# Mutating a nanobody against a bacterial PilT-like protein

The target, a bacterial PilT-like protein: MISVDTNVIIRLLTGDEQEQFQRAKSLFANENILIATTVILECEWVLRYAYHFSPDEIVNGFQALFGLSNVKLQEASGIYTAIHWHKQGMDFADAIHLATSQGSESFATFDKKFIKSALEITDLLVNEP

The starting nanobody, numbered sequentially rather than by an antibody scheme: QVQLVESGGALVQPGGSLRLSCAASGFSIGNATIRWYRQAPGKEREWVAGMWVFFDVQSYEDSVKGRFTISRDDARNTVYLQMNSLKPEDTAVYYCNVYKGDHYWGQGTQVTVSS

Backbone model:
């Protein structure tokens, strides 16, 4: 099983550098791949702000990538929950943080938009301290 | 130099079919991610369908799944959207988008589904 960094996934999704794209494609075709939660979070930021993909496009690309039979996620249930909340309007980073923290009594934040989104979208307790 | 030109938009009755085309010039669509968007009057532009560069994975917005098919013809350097079982809510300007090192947009083609 091989772990991949953000740049490998970006090359695979964008095809930007042809040689690196072909190497990334070969890696995903021939190996079992593990993707860390932090890498997924970074990929979303890079695709949105550096590559100007829309949120819907990014989620679509992730679902296509994660659907490959040889790809495993470090925190699969948390990531799929986060995607579900993100599609309902929660910021992607907020959704990841909340979905991967579900073992806690509550989530504390100063971000009023996050508190509002969590109230509207989830049954989890998200409060200002 | 680089251009995408959509065509095939028309007025059609509910239940009808249309095939949209997006001809690329100035670059090859080979190994490119291709997408279709639409914008209905008074609404934001929304993603409809995509074909990802890796493994030619196709994806569709839920409301068009099973009715629309994205495809490409590399020999003609053209992207297609086959639209079947058209509904009034499909009325919009349809745009193609190609990502290959940068985002390229067409001017759009009008699809109107009305009795």
């Amino acid at each position: 099983m091989i772990s991949v960094d953000t740049n490998v996934i970006i090359r695979l999704l964008t095809g930007d550098e042809q040689e690196q794209f072909q190497r990334a494609k070969s890696l995903f075709a021939n190996e079992n791949i593990l993707i860390a939660t932090t890498v997924i979070l970074e990929c979303e930021w890079v695709l949105r702000y550096a590559y100007h993909f829309s949120p819907d496009e990014i989620v679509n690309g992730f679902q296509a990538l994660f659907g490959l039979s040889n790809v495993k996620l470090q925190e699969a249930s948390g990531i799929y929950t986060a995607i579900h909340w993100h599609k309902q309007g929660m910021d992607f980073a907020d959704a990841i943080h909340l979905a991967t923290s579900q073992g806690s009594e509550s989530f504390a934040t100063f971000d009023k938009k996050f508190i509002k989104s969590a109230l509207e979208i989830t049954d989890l307790l998200v409060n200002e301290p | 130099q680089v251009q995408l030109v959509e065509s095939g938009g028309a007025l059609v009755q509910p239940g009808g079919s249309l095939r949209l085309s997006c001809a690329a010039s100035g670059f090859s669509i080979g190994n490119a991610t291709i997408r279709w968007y639409r914008q209905a009057p008074g609404k934001e532009r929304e993603w409809v369908a995509g074909m990802w560069v890796f493994f030619d994975v196709q994806s569709y917005e839920d409301s068009v799944k099973g009715r629309f098919t994205i495809s490409r013809d590399d020999a003609r350097n053209t992207v297609y959207l086959q639209m079947n079982s058209l509904k009034p809510e499909d009325t919009a300007v349809y745009y193609c988008n190609v990502y290959k090192g940068d985002h390229y947009w067409g001017q759009g083609t009008q699809v109107t589904v009305s009795s």

All structures and binding outcomes here are computed predictions, with no experiment behind them.

## N31D

Problem: Is the nanobody predicted to bind the target better with N31D?

Solution: Yes, better. In CDR1, N31 only grazes target Q18. D31 hydrogen-bonds to target Q18 and Q22 and packs against Q18 and F21, while binder W52 gains a hydrogen bond to target N60. The carboxylate probably makes a better acceptor for the two glutamine amides. This mutant becomes the working design.

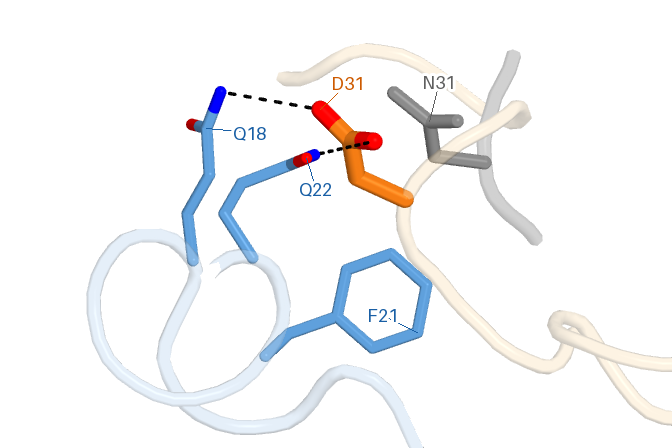
N31D with target Q18, F21 and Q22, showing the old side chain in gray, the new one in orange and target residues in blue. Each close-up shows one of several predicted models, with close polar atoms joined by dashes; a bond that most other predictions lack is treated as absent in the text.

## V53P

Problem: If the working design acquires V53P, which way does predicted binding move?

Solution: Downward. In CDR2, V53 rests on target F21, and proline reaches L13 as well. Some contacts appear elsewhere, but binder T33 loses its backbone hydrogen bond with target T14 and its packing on target T14 and F53. Proline's constrained backbone may disturb how the neighboring loop sits. V53 stays.

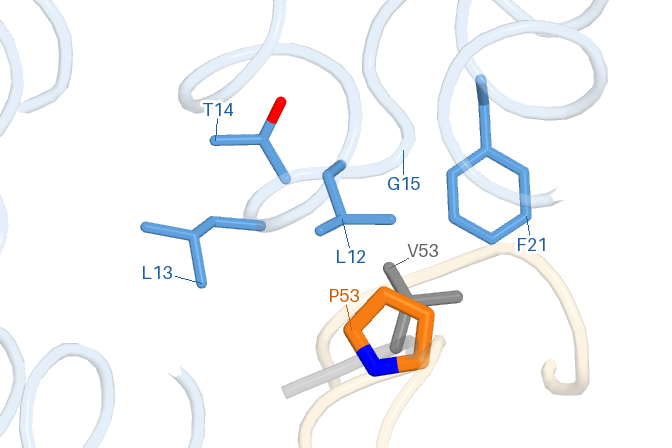
V53P with target L13, T14 and F21.

## F54M

Problem: What is the call on F54M: keep, cut or indifferent?

Solution: Cut; predicted binding worsens greatly. F54 in CDR2 lies against target L12 and K25. Methionine retains only L12, and binder Y37 loses its hydrogen bond to the backbone of target H52. A flat, rigid ring may fit against the leucine and the lysine's hydrocarbon stem better than a flexible chain does.

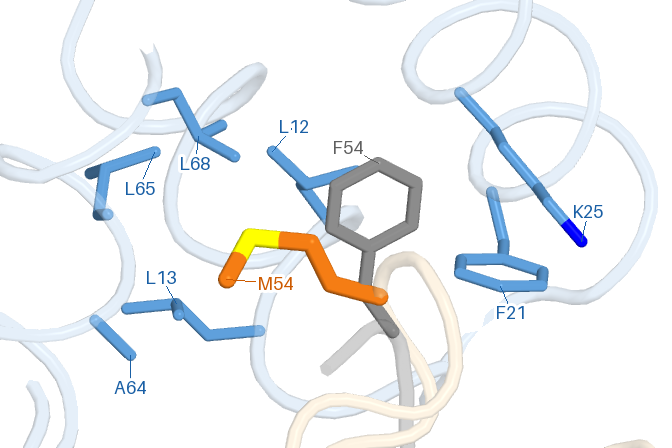
F54M among target residues including L12, F21 and K25.

## K100L

Problem: What impact does K100L have on computed binding strength?

Solution: It decreases sharply. K100 in CDR3 hydrogen-bonds to the backbone of target G15 and packs against target D16. Leucine preserves the packing but loses the bond. It also removes a positive charge beside an acidic residue, which probably adds to the cost. The working design keeps K100.

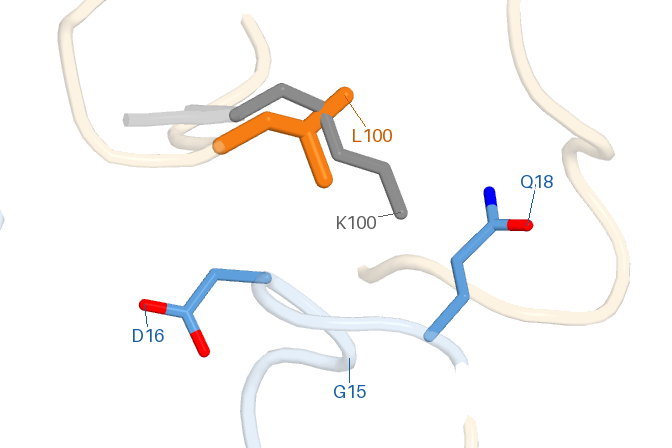
K100L with target G15, D16 and Q18.

## T33A

Problem: Up, down or flat: where is predicted binding after T33A?

Solution: Down. T33 in CDR1 hydrogen-bonds to the backbone of target L13, pairs backbone to backbone with target T14, and packs on target T14 and F53. Alanine merely brushes L13 and T14, and binder D31 loses its bonds to target Q18 and Q22. The small side chain, lacking a hydroxyl, seems to leave CDR1 less well seated, and the mutation is dropped.

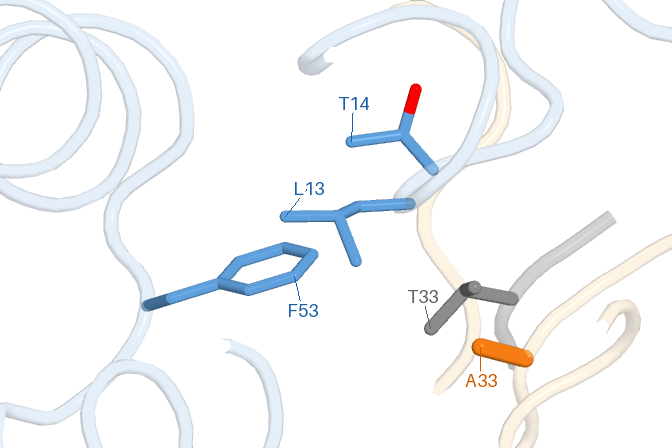
T33A with target L13, T14 and F53.

## W52N

Problem: Is the W52N mutant expected to keep, gain or lose binding?

Solution: It is expected to lose a great deal. W52 in CDR2 spans target L13, F53, E57 and G61, with hydrogen bonds to target N60 and the E57 backbone. The mutant cannot be placed reliably on the target, so its contacts are unknown. Asparagine is probably too small and polar to replace the broad indole ring. W52 stays.

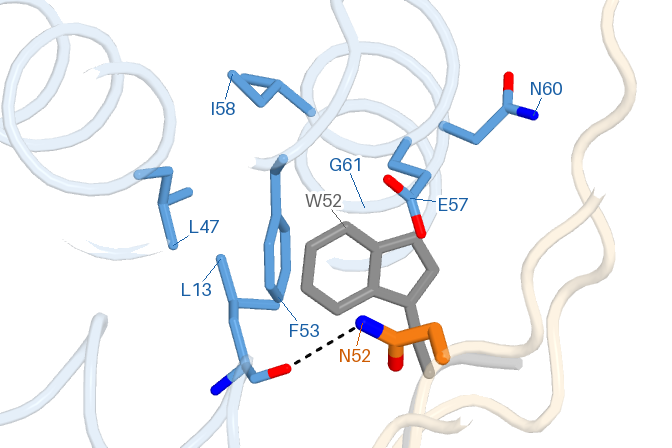
W52N with target L13, F53, E57, N60 and G61.

## F54D

Problem: Does F54D make the nanobody a better predicted binder?

Solution: No, far worse. Aspartate still touches target L12 and K25, as phenylalanine does, and adds F21. However, binder D31 loses its bond to target Q22, and binder T33 loses its hold on target T14. Placing a charge against a largely nonpolar surface is probably costly, even with a lysine nearby. F54 stays.

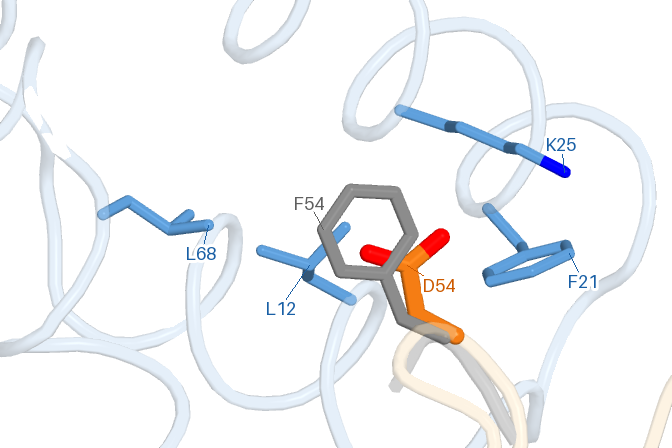
F54D with target L12, F21, K25 and L68.

## K100Y

Problem: Suppose the working design takes on K100Y. Where does modelled binding go?

Solution: Steeply downward. No trustworthy bound arrangement emerges to compare with lysine's contacts at target G15 and D16. Like leucine, tyrosine is uncharged, which suggests that this target loop prefers a slender, positive hydrogen-bond donor. The mutant is set aside.

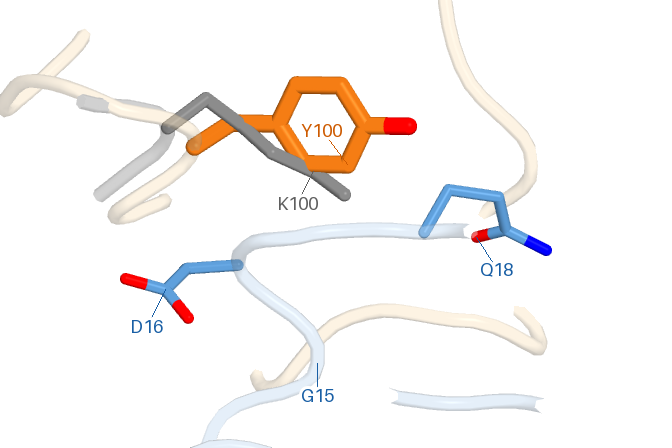
K100Y with target G15, D16 and Q18.

## T33S

Problem: Keep, cut or indifferent: how does T33S fare?

Solution: Indifferent; predicted binding is about level. Of threonine's contacts with target L13, T14 and F53, serine retains only a light touch on L13. The nanobody shifts, losing some hydrogen bonds while binder F54 reaches target L13 and binder Y99 and H103 reach target F53. That new packing may offset the losses. With no clear gain, T33 stays.

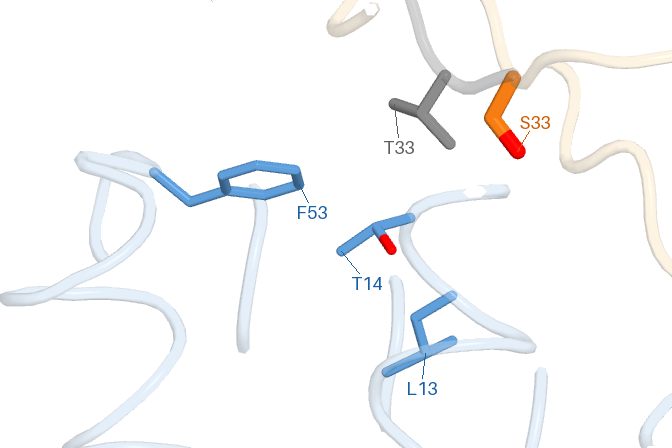
T33S with target L13, T14 and F53.

## V57N

Problem: How does V57N affect predicted binding strength?

Solution: It is essentially unaffected. V57 in CDR2 packs against target A64, which asparagine only skims. Binder Y99 gains a hydrogen bond to target D16, while binder D31 loses its bonds to target Q18 and Q22. The valine contact may matter little, though the contacts do not show why these changes balance. V57 is retained.

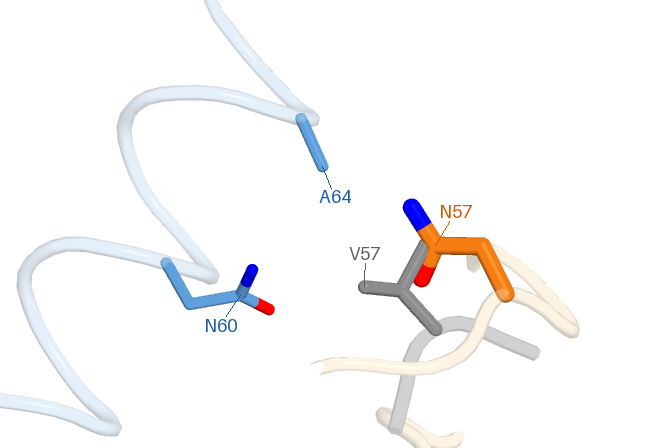
V57N with target N60 and A64.

## F54L

Problem: Is computed binding up, down or flat after F54L?

Solution: Far down. Leucine keeps the contact with target L12 but trades K25 for L65, and neighboring binder F55 loses its packing on target L13 and L65. Hydrophobicity alone appears insufficient here: the ring's shape may also help to position its neighbor. F54 stays.

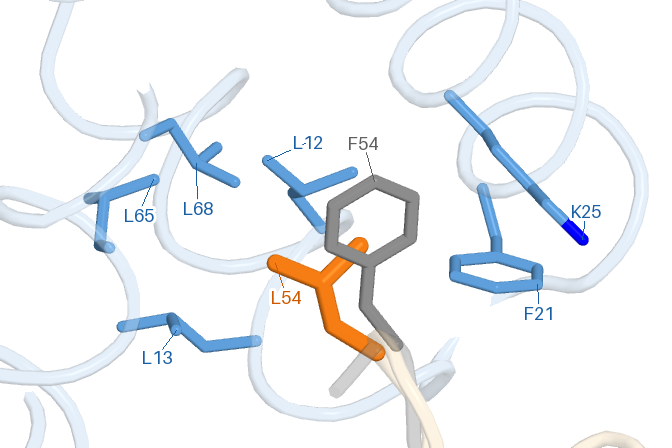
F54L with target L12, L13, K25 and L65.

## W52F

Problem: Should we expect W52F to keep, gain or lose binding?

Solution: A loss is predicted. Phenylalanine packs on target N60 and G61, but lacks tryptophan's hydrogen bonds and its reach to target L13, F53 and E57. The setback is milder than with asparagine, suggesting that a smaller ring does part of the job, while the indole's size and NH group do more. The mutation is dropped.

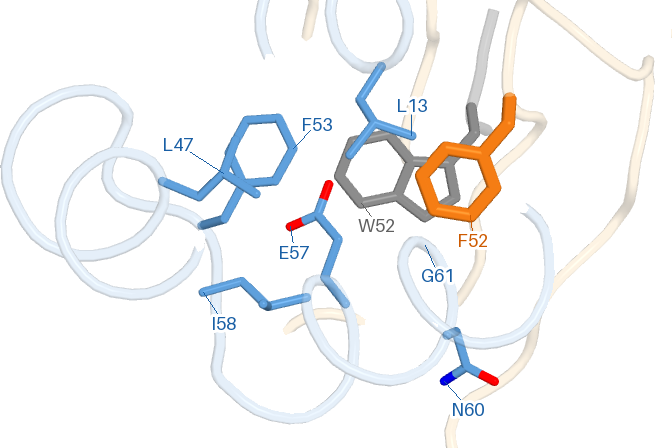
W52F with target L13, F53, E57, N60 and G61.

## F55Y

Problem: Is modelled binding better with F55Y?

Solution: No, worse. F55 in CDR2 nestles among target L13, A64, L65 and L68, whereas tyrosine holds only L68. Binder F54 picks up contacts with those leucines, but CDR1 loses hydrogen bonds to target T14 and Q22. The added hydroxyl probably suits this nonpolar patch poorly. F55 stays.

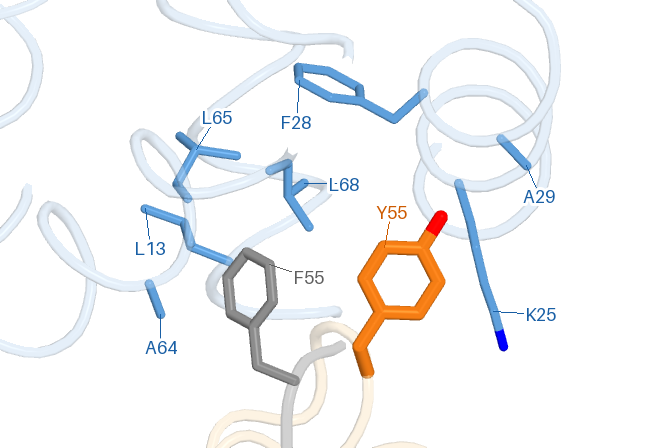
F55Y with target L13, A64, L65 and L68.

## Y99W

Problem: In which direction does predicted binding move if the working design acquires Y99W?

Solution: Downward. Y99 in CDR3 packs against target D16 and Y51. Tryptophan keeps both contacts and adds a hydrogen bond to D16, while binder D31 loses its bond to target Q22. That exchange does not clearly explain the decline, although the larger ring may be harder to accommodate. The mutant is set aside.

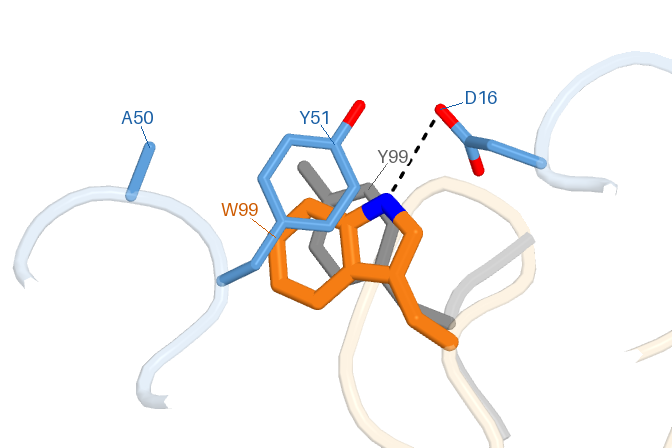
Y99W with target D16, A50 and Y51.

## G50F

Problem: Is the verdict on G50F keep, cut or indifferent?

Solution: Cut; predicted binding is much worse. G50 in CDR2 makes only glancing contact with target E57, and the mutant has no reliable modelled placement. A bulky ring may crowd the interface or distort the nanobody, so a residue with little contact does not necessarily mark spare room.

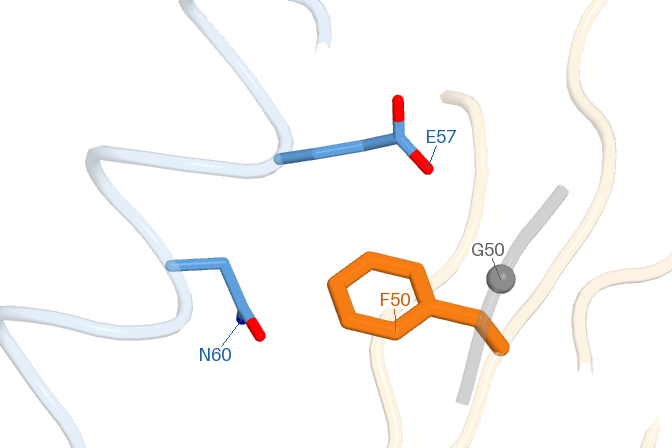
G50F with target E57 and N60.

## Y99K

Problem: What does Y99K do to computed binding strength?

Solution: It increases greatly. Where tyrosine simply packs against target D16, lysine forms a salt bridge, and it still lies against target Y51. Binder W47 loses its contact with target S54. Since tryptophan's hydrogen bond to D16 brings no benefit, the complementary charge is the likely source of the gain. Y99K joins N31D in the working design.

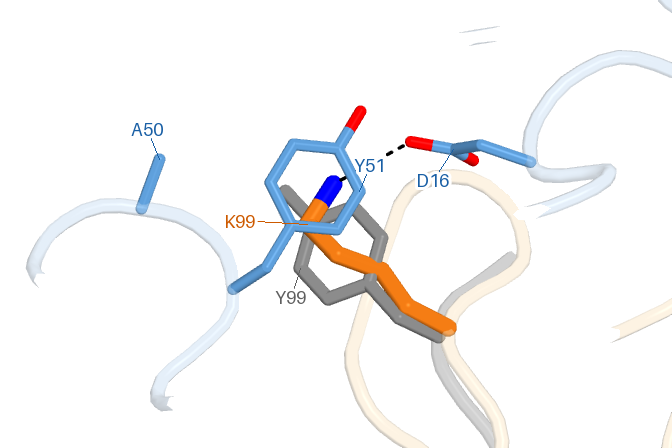
Y99K with target D16, A50 and Y51.

## F54L on N31D/Y99K

Problem: With binder K99 in place, is predicted binding up, down or flat after F54L?

Solution: Down. Leucine leaves phenylalanine's partners, target L12 and K25, for target L13, A64 and L65. Binder F55 loses those very contacts, so leucine appears to compete with its neighbor for one patch. F54 again stays.

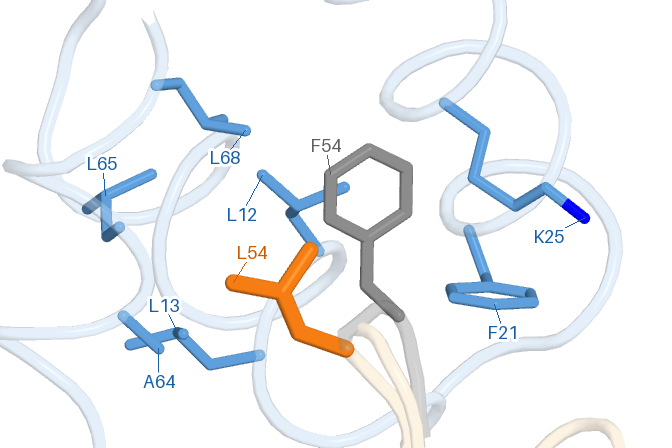
F54L with target L12, L13, K25, A64 and L65.

## V53P on N31D/Y99K

Problem: Is the working design now expected to keep, gain or lose binding with V53P?

Solution: It is expected to lose heavily. Proline again adds target L13 to valine's contact with F21, and this time binder Y37 loses its bond to the backbone of target H52. These small changes hardly account for so large a drop; backbone strain in CDR2 is one possibility. V53 is retained.

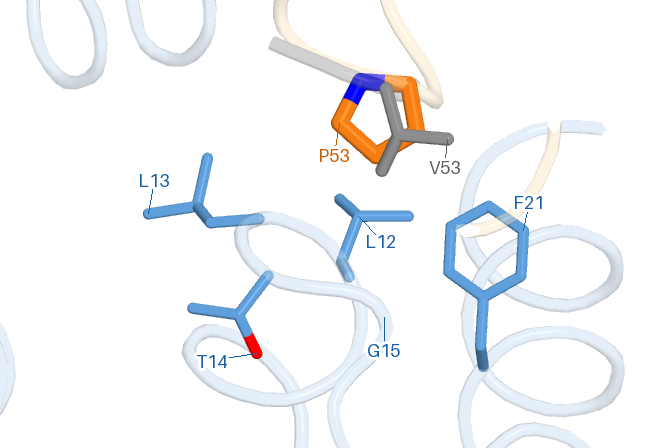
V53P with target L12, L13, T14 and F21.

## The final design and what the target wants

The best design overall is N31D/Y99K, which has a confidently modelled interface and is predicted to bind far better than the starting nanobody.

Its sequence: QVQLVESGGALVQPGGSLRLSCAASGFSIGDATIRWYRQAPGKEREWVAGMWVFFDVQSYEDSVKGRFTISRDDARNTVYLQMNSLKPEDTAVYYCNVKKGDHYWGQGTQVTVSS

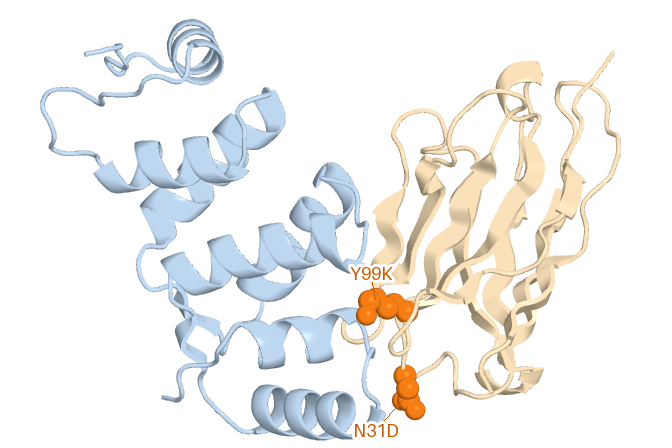
The whole final complex, with the target in pale blue, the binder in pale orange and the N31D/Y99K side chains as orange spheres.

The predictions favor an aromatic core in CDR2. Binder W52 covers target L13, F53, E57 and G61 and hydrogen-bonds to N60. Binder F54 lies on target L12 and K25, while binder F55 fills the nonpolar patch of target L13, A64, L65 and L68. Even conservative replacements at these positions lower predicted binding.

Around that core, they favor matched polar groups: aspartate at binder position 31 for target Q18 and Q22, and lysines at binder positions 99 and 100 for the target's G15–D16 loop. Binder T33 holds the target backbone at L13 and T14, although serine is tolerated with a shift in placement. Binder position 57 accepts either valine or asparagine. Binder R35, Y37, W47 and H103 add polar contacts along target A50 to E57, but their preferences are untested.

The predictions argue against shrinking binder W52, replacing its F54 ring with an aliphatic or acidic side chain, or adding a hydroxyl to its F55. They also disfavor alanine at binder position 33, a bulky ring at 50, proline at 53, tryptophan at 99, and leucine or tyrosine in place of the charge at 100.